Client: A tyrosine on one of the target's helices stands out, with a binder phenylalanine against it. The target is a bacterial response regulator, and these are the sequences.

Target: MSKGKILVVDDEPELVRAVSMRLRAEGYDVLTAMDGMQATNVAMRETLDLIILDIGMPAGDGHVVARRLRESIRTSAIPIIFLTAKTSELDFSRAYDEGVDKYITKPYDPLELMSAVDSLMRTGDQRQVT

Starting minibinder: MDPFERRSAYYIIKLAKKLREEGEAEEFPLRRIENAIEFFRSEGKDEEVEELEEILKIFKAAQ

Co-folded model of the target and the binder:
């Protein structure tokens, strides 16, 4: 059975493929989007458990997506991981205000990313295993 | 300490309180509340922990 549904949003196809493969190997269902408009549409139609989101996308940046998700009751509680090359103080400040749950800068450590996902997707039962 | 984790925990308190007041508790992801409790407990934030534990009880009963 699926451990949850994760949306991966990035305009780099090889990154999307690599991240998706790792997530699927861990038992997640994975949806993908290549820009902010597609990401928003998917998030409004699907029941998502987590979003991995790039900021610097040509057709709708990740800050716009995050803000829209936080503005809707249906999507306001979905965990958001930024996975992005953006490192400006403005980007960090905006992500902070948008309630982003984790900020990972590229180039990224896949183990750090998977650890963040695991932490955000843990249930009460999983906390008691250790 | 990760400043995004702290901000996220306070965001969850605000959001959970808003949704409780609006009667929108039915599908709130309980793990978000549980994660925030774990964070606040680790920080010694007893008032936040107590508040979230009460909300968690209410949201569990609604689901």
């Amino acid at each position: 059975m699926s451990k949850g549904k994760i949306l991966v949003v990035d305009d780099e196809p090889e990154l999307v493929r690599a991240v998706s493969m790792r997530l699927r190997a861990e038992g997640y269902d994975v949806l993908t989007a290549m820009d902010g408009m597609q990401a928003t549409n998917v998030a409004m139609r699907e029941t998502l458990d987590l979003i991995i989101l790039d900021i610097g996308m040509p057709a709708g940046d990740g800050h716009v997506v995050a803000r829209r998700l936080r503005e809707s009751i249906r999507t306001s509680a979905i965990p958001i991981i930024f996975l992005t090359a953006k490192t400006s103080e403005l980007d960090f400040s905006r992500a902070y205000d948008e309630g982003v749950d984790k900020y990972i800068t590229k180039p990224y450590d896949p183990l750090e990313l998977m650890s963040a996902v695991d932490s955000l997707m843990r249930t009460g039962d999983q906390r008691q295993v250790t | 300490m990760d400043p995004f984790e702290r901000r996220s925990a306070y965001y969850i308190i605000k959001l959970a309180k808003k949704l409780r007041e609006e009667g929108e508790a039915e599908e709130f992801p309980l793990r978000r509340i549980e994660n925030a409790i774990e964070f606040f407990r680790s920080e010694g934030k007893d008032e936040e922990v107590e508040e979230l534990e009460e909300i968690l009880k209410i949201f569990k009963a609604a689901q």

Consultant: That is target Y96. The binder's first helix runs from there past target D101 to the loop holding S76 and A77, while its second reaches toward the target's C-terminal end. All structures and outcomes here are computed predictions, with no binding measured.

Client: What does the first round, N35D in the binder's second helix, do?

Consultant: It is predicted to bind worse. N35 hydrogen-bonds to target R127, and although aspartate might seem a natural partner for arginine, the variant has no reliable placement on the target.

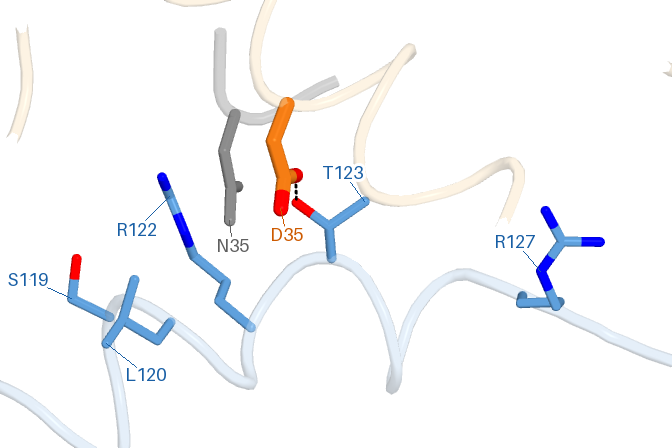
N35D near target R122 and R127, with the old side chain gray, the new one orange and target residues blue. The close-ups each come from a single predicted structure, whose polar contacts are dashed; some don't hold up in repeat predictions, and the text doesn't count them.

Client: And E5D with R7K, in the first helix?

Consultant: The pair is inferior by the score. Binder E5 grazes target D101, while R7 lies against target Y96 and hydrogen-bonds to the backbone of Y96 and D97. Both mutations preserve charge, yet the pose becomes uncertain, and neither can be blamed alone.

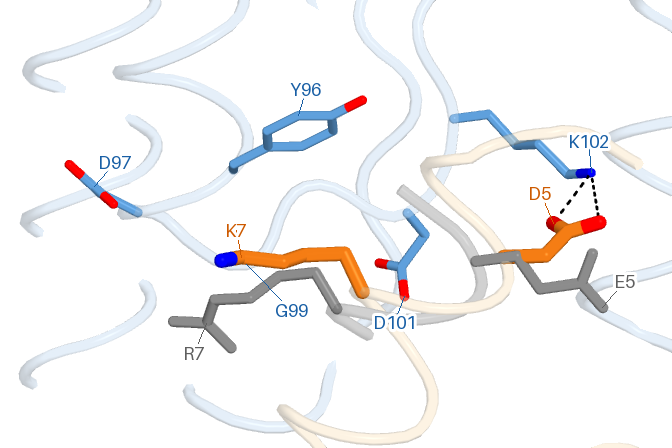
E5D and R7K beside target Y96, D97 and D101.

Client: How about Y11H, further along that helix?

Consultant: The modelled interface deteriorates. Y11 rests against target R70 and hydrogen-bonds to the S76 backbone. Histidine gives no dependable pose, perhaps because it is too short to do both jobs.

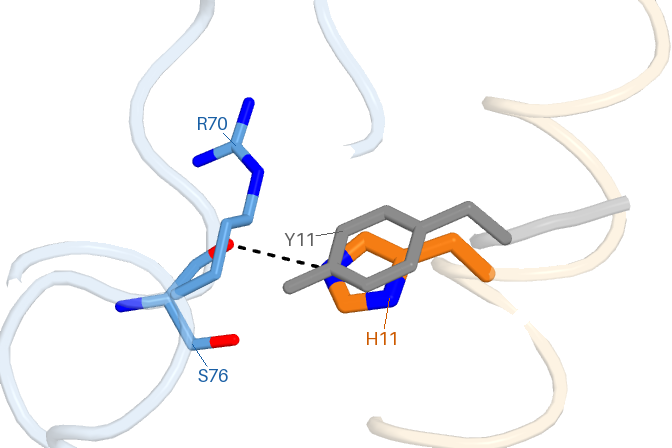
Y11H with target R70 and S76.

Client: What about E22Q in the first helix and E34K in the second?

Consultant: The prediction is essentially unchanged. Binder Q22 newly brushes target I73. K34 gives up glutamate's bonds to target G124 and R127 and merely skims D125. Binder R31 and N35 gain backbone hydrogen bonds, possibly compensating, though R31 loses its salt bridge to target D49. Neither mutation is kept.

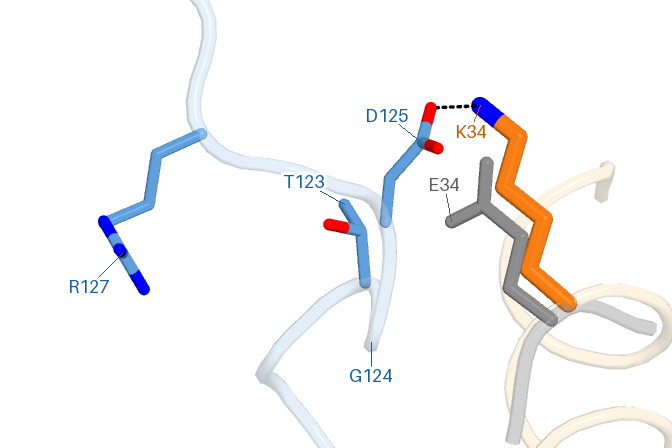
E34K near target G124, D125 and R127.

Client: Does L19E in the first helix matter?

Consultant: It is expected to be a weaker binder. L19 meets target I73 in a hydrophobic contact that a carboxylate would probably suit poorly, and no convincing pose emerges.

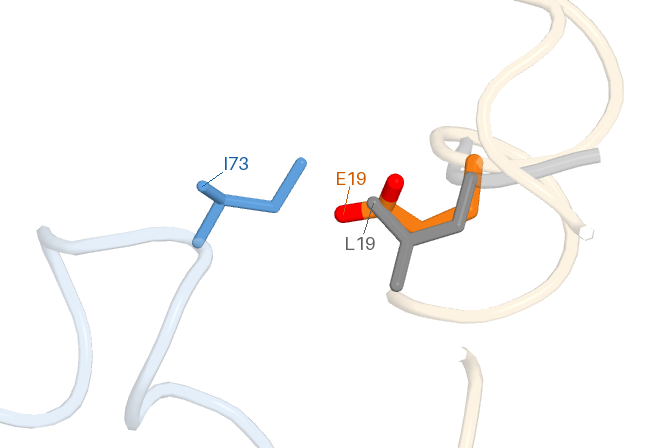
L19E opposite target I73.

Client: And L15H with E38N, one in each helix?

Consultant: They come out behind in the prediction. L15 covers target S76 and A77, and E38 forms a salt bridge with target R127. The placement becomes unreliable, which could reflect lost nonpolar packing, lost charge or both.

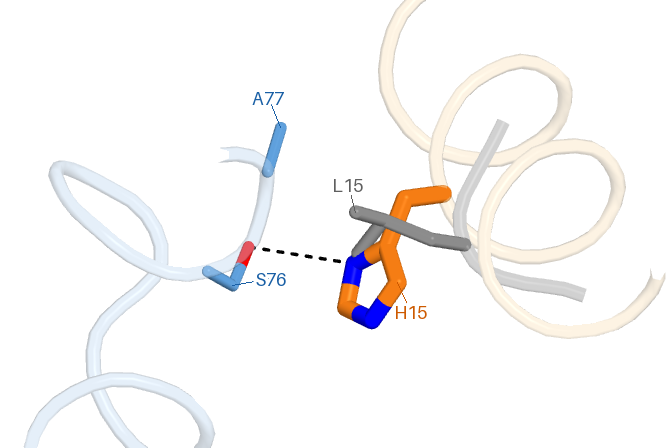
L15H beside target S76 and A77.

Client: What happens with S8N in the first helix?

Consultant: It is predicted to bind far worse. S8 sits against target D101 and hydrogen-bonds to it. Asparagine can also donate a hydrogen bond, so the loss of a clear pose suggests that it is too large.

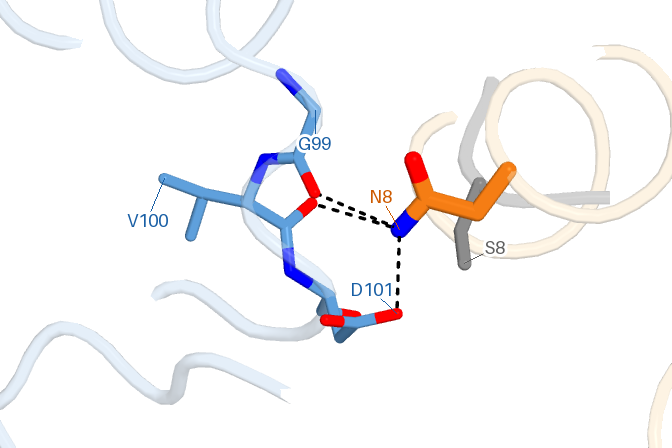
S8N by target G99, V100 and D101.

Client: What of R32I with N35G, both in the second helix?

Consultant: The modelled interface deteriorates sharply, leaving no trustworthy pose. Despite the nearby positive charge of target R70, binder R32 forms a salt bridge with target D101, hydrogen-bonds to the A77 backbone and lies against P79. Isoleucine cannot make those polar bonds, but glycine also removes N35's side chain and may loosen the helix, so the causes are entangled.

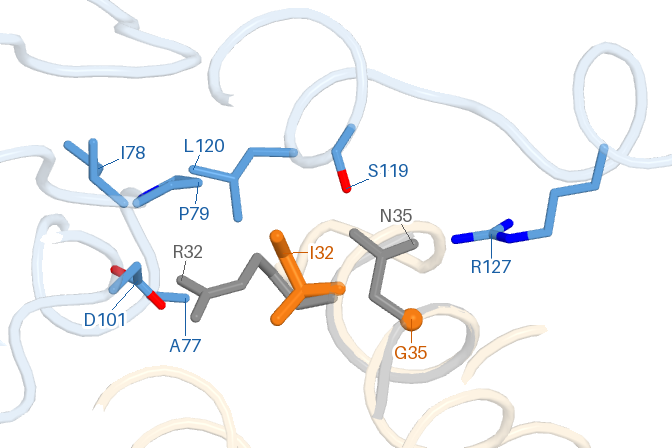
R32I and N35G, laid onto the earlier design's pose, with target A77, P79, D101 and R127.

Client: And N35F?

Consultant: This is inferior by the score. Phenylalanine cannot replace asparagine's hydrogen bond to target R127, and the binder finds no settled position. Nonpolar bulk seems a poor substitute here.

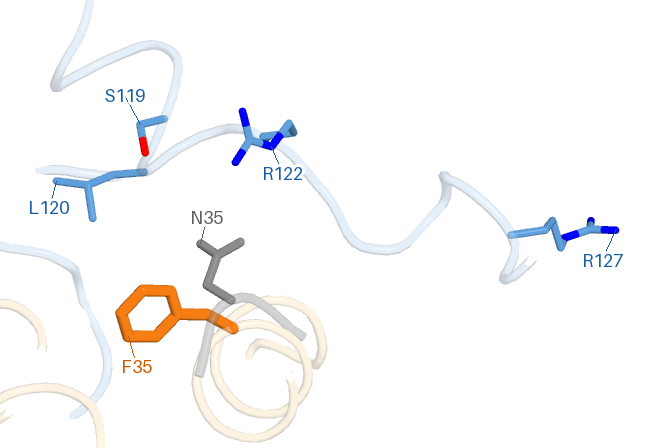
N35F near target L120, R122 and R127.

Client: And N35Q?

Consultant: It comes out ahead in the prediction and becomes the best design so far. Q35 trades the bond to target R127 for hydrogen bonds to the backbone of S119, L120 and R122, although binder R31 loses its salt bridge to target D49. One extra methylene plausibly lets the amide reach the end of that target helix.

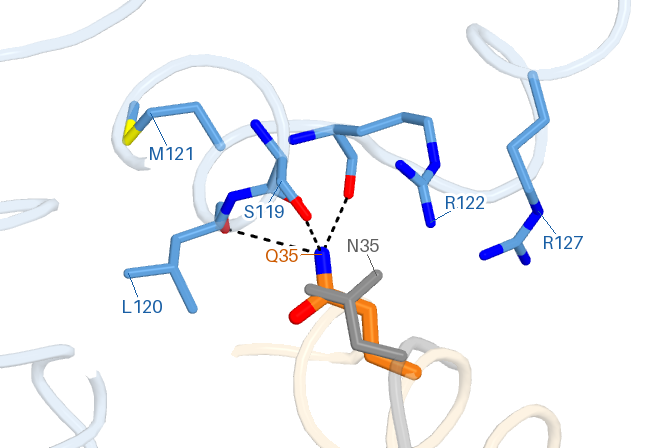
N35Q with target S119, L120, R122 and R127.

Client: With Q35 in place, what does R32K do?

Consultant: It is expected to be a much weaker binder. Lysine retains the charge, but there is no longer a credible pose. Arginine's broad guanidinium group may be needed to engage target D101 and the A77 backbone together.

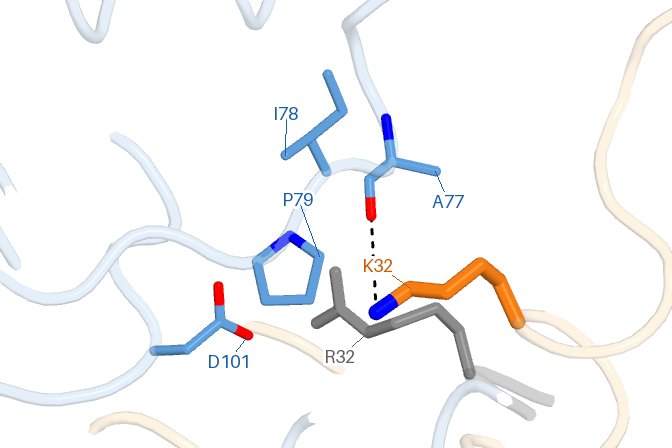
R32K beside target A77, P79 and D101.

Client: What about its neighbor, R31Y?

Consultant: That falls far behind in the prediction. R31 hydrogen-bonds to the backbone of target D49 and L120, whereas tyrosine only leans on M121 and R122. Binder E34 and Q35 lose backbone bonds too, suggesting that R31 steadies this whole stretch.

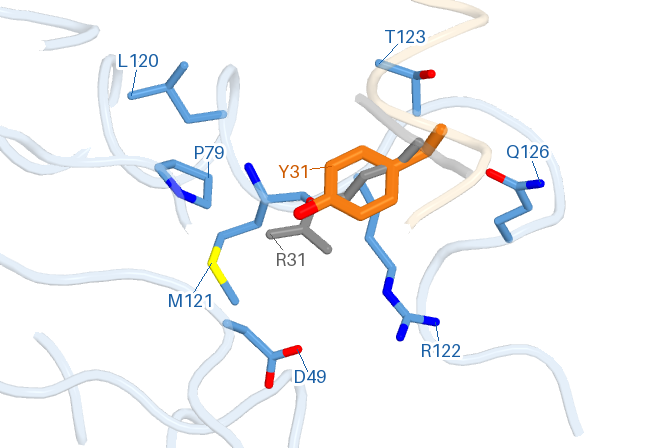
R31Y among target D49, L120, M121 and R122.

Client: And D2L, in the binder's opening loop?

Consultant: It is predicted to bind much worse. D2 forms a salt bridge with K102 on a target strand. Leucine cannot, and the pose becomes doubtful, so this charge pair probably anchors the binder's end.

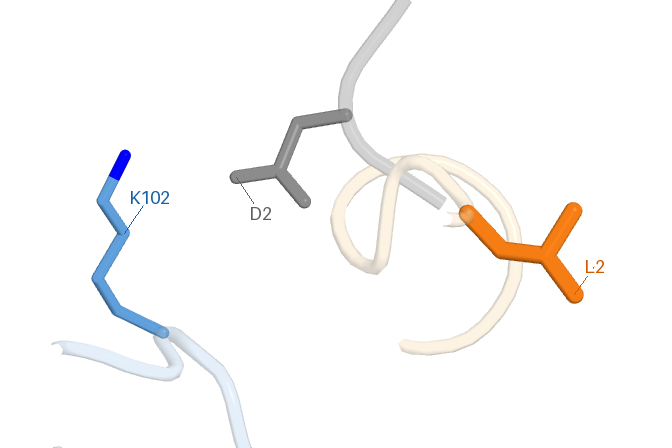
D2L, laid onto the earlier design's pose, with target K102.

Client: How does E5R fare?

Consultant: The modelled interface deteriorates. Like glutamate, arginine only grazes target D101, gaining no salt bridge. Far away, binder E38 loses the salt bridge it now makes with target R122. The local contacts do not explain the result.

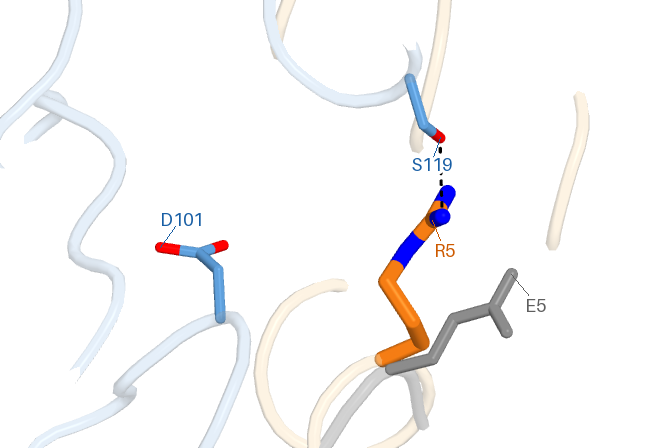
E5R with target D101 and S119.

Client: And R7G?

Consultant: It is superior by the score and is carried forward. Glycine gives up the backbone bonds to target Y96 and D97 and hardly reaches Y96, while binder Y11 gains contact with target G99. Binder R31 loses contact with target M121, and Q35 its bond to L120. Removing a long side chain may let the first helix seat better.

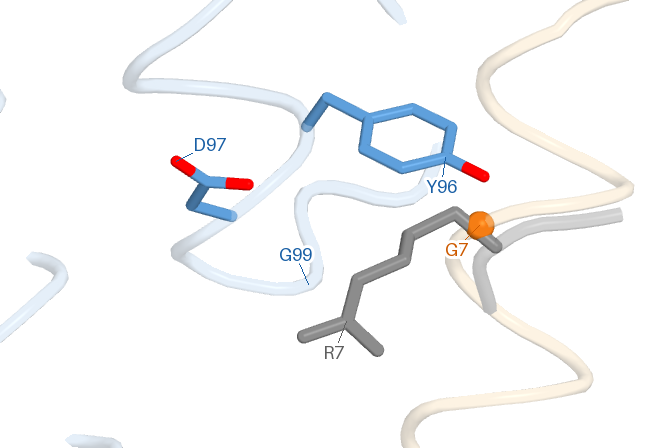
R7G beside target Y96, D97 and G99.

Client: What do A9S and E22L do in that helix?

Consultant: Together they are predicted to bind better, and both join the best design so far. Position 9 has no lasting target contact before or after, and L22 loses glutamate's faint touch on target I73. Contacts do not account for the gain, and neither mutation can take sole credit.

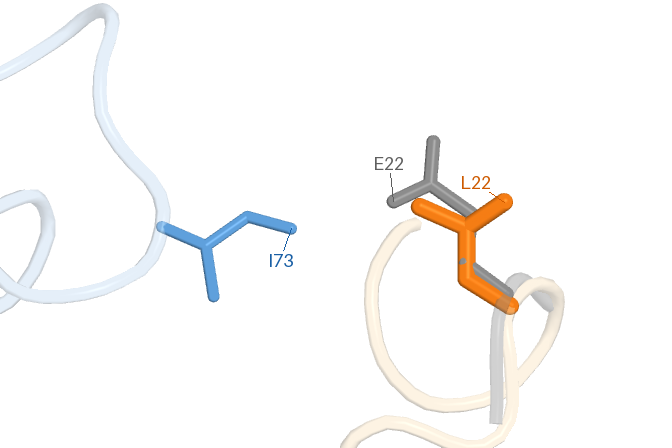
E22L with target I73.

Client: What about F4K, near the start of that helix?

Consultant: It is far inferior by the score. F4 nestles among target F92, A95, Y96 and Y103. Lysine would put a charge into this largely aromatic patch, which likely explains why no firm pose remains.

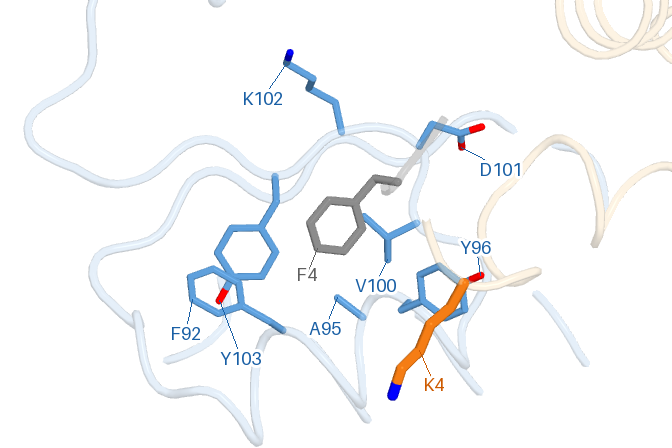
F4K, laid onto the earlier design's pose, among target F92, A95, Y96 and Y103.

Client: And S8V?

Consultant: A much weaker binder is expected, with no dependable placement. Valine cannot hydrogen-bond to target D101 and, like asparagine, is bulkier than serine, again suggesting tight space.

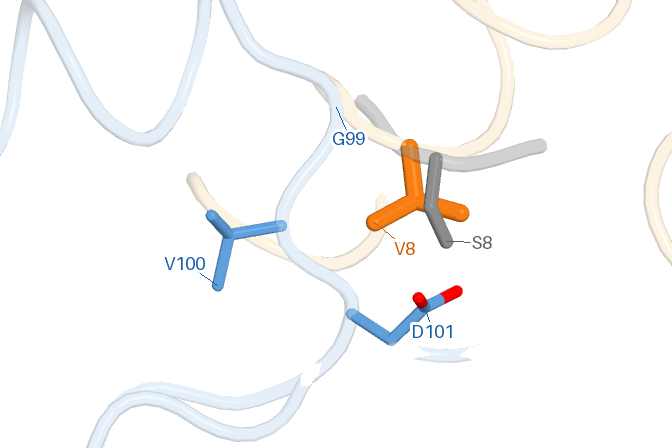
S8V by target G99, V100 and D101.

Client: What about S8G with E34R?

Consultant: They come out about level in the prediction and are not kept. G8 loses the hydrogen bond and just brushes target G99, V100 and D101. Binder E34 by now only skims target G124, and R34 is similarly peripheral, while Q35 gains contact with target L120. Small size may matter more than the hydroxyl at position 8, though the paired mutation clouds this.

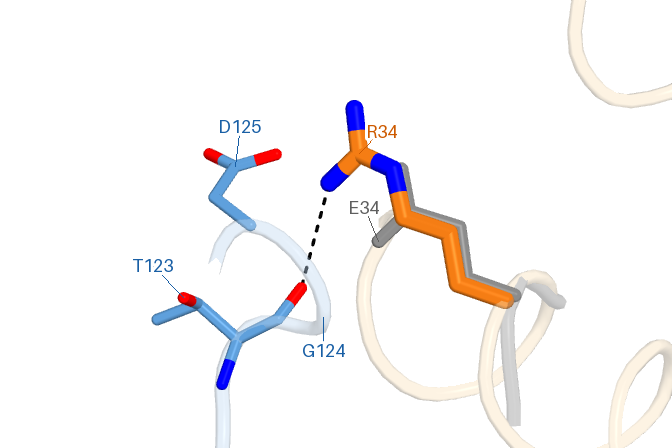
E34R near target T123, G124 and D125.

Client: Which design is best overall?

Consultant: The one carrying R7G, A9S, E22L and N35Q. It is predicted to bind far better than the start, with a confidently modelled interface.

Final sequence: MDPFERGSSYYIIKLAKKLRELGEAEEFPLRRIEQAIEFFRSEGKDEEVEELEEILKIFKAAQ

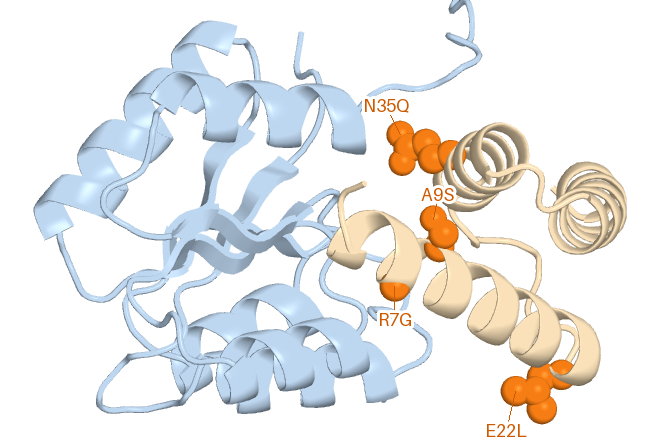
The final complex, with the target pale blue, the binder pale orange and side chains that differ from the start as orange spheres.

Client: So what does this target want from a binder?

Consultant: The predictions favor an aromatic F4 against the target's Y96 patch, Y11 across target R70, S76 and G99, and nonpolar L19 on target I73. L15 covers target S76 and A77, though it is only changed in a pair. Position 8 should stay small beside target D101, and glycine is preferred to arginine at 7.

On the polar side, they favor acidic D2 for target K102, arginine at 32 for target D101 and A77, and R31 and Q35 to hydrogen-bond to the target backbone around S119 to R122. Position 34 appears tolerant. They disfavor charges at the hydrophobic contacts, bulk at 8, arginine at 5, aromatic rings at 31 or 35, aspartate at 35, and lysine as a stand-in for R32.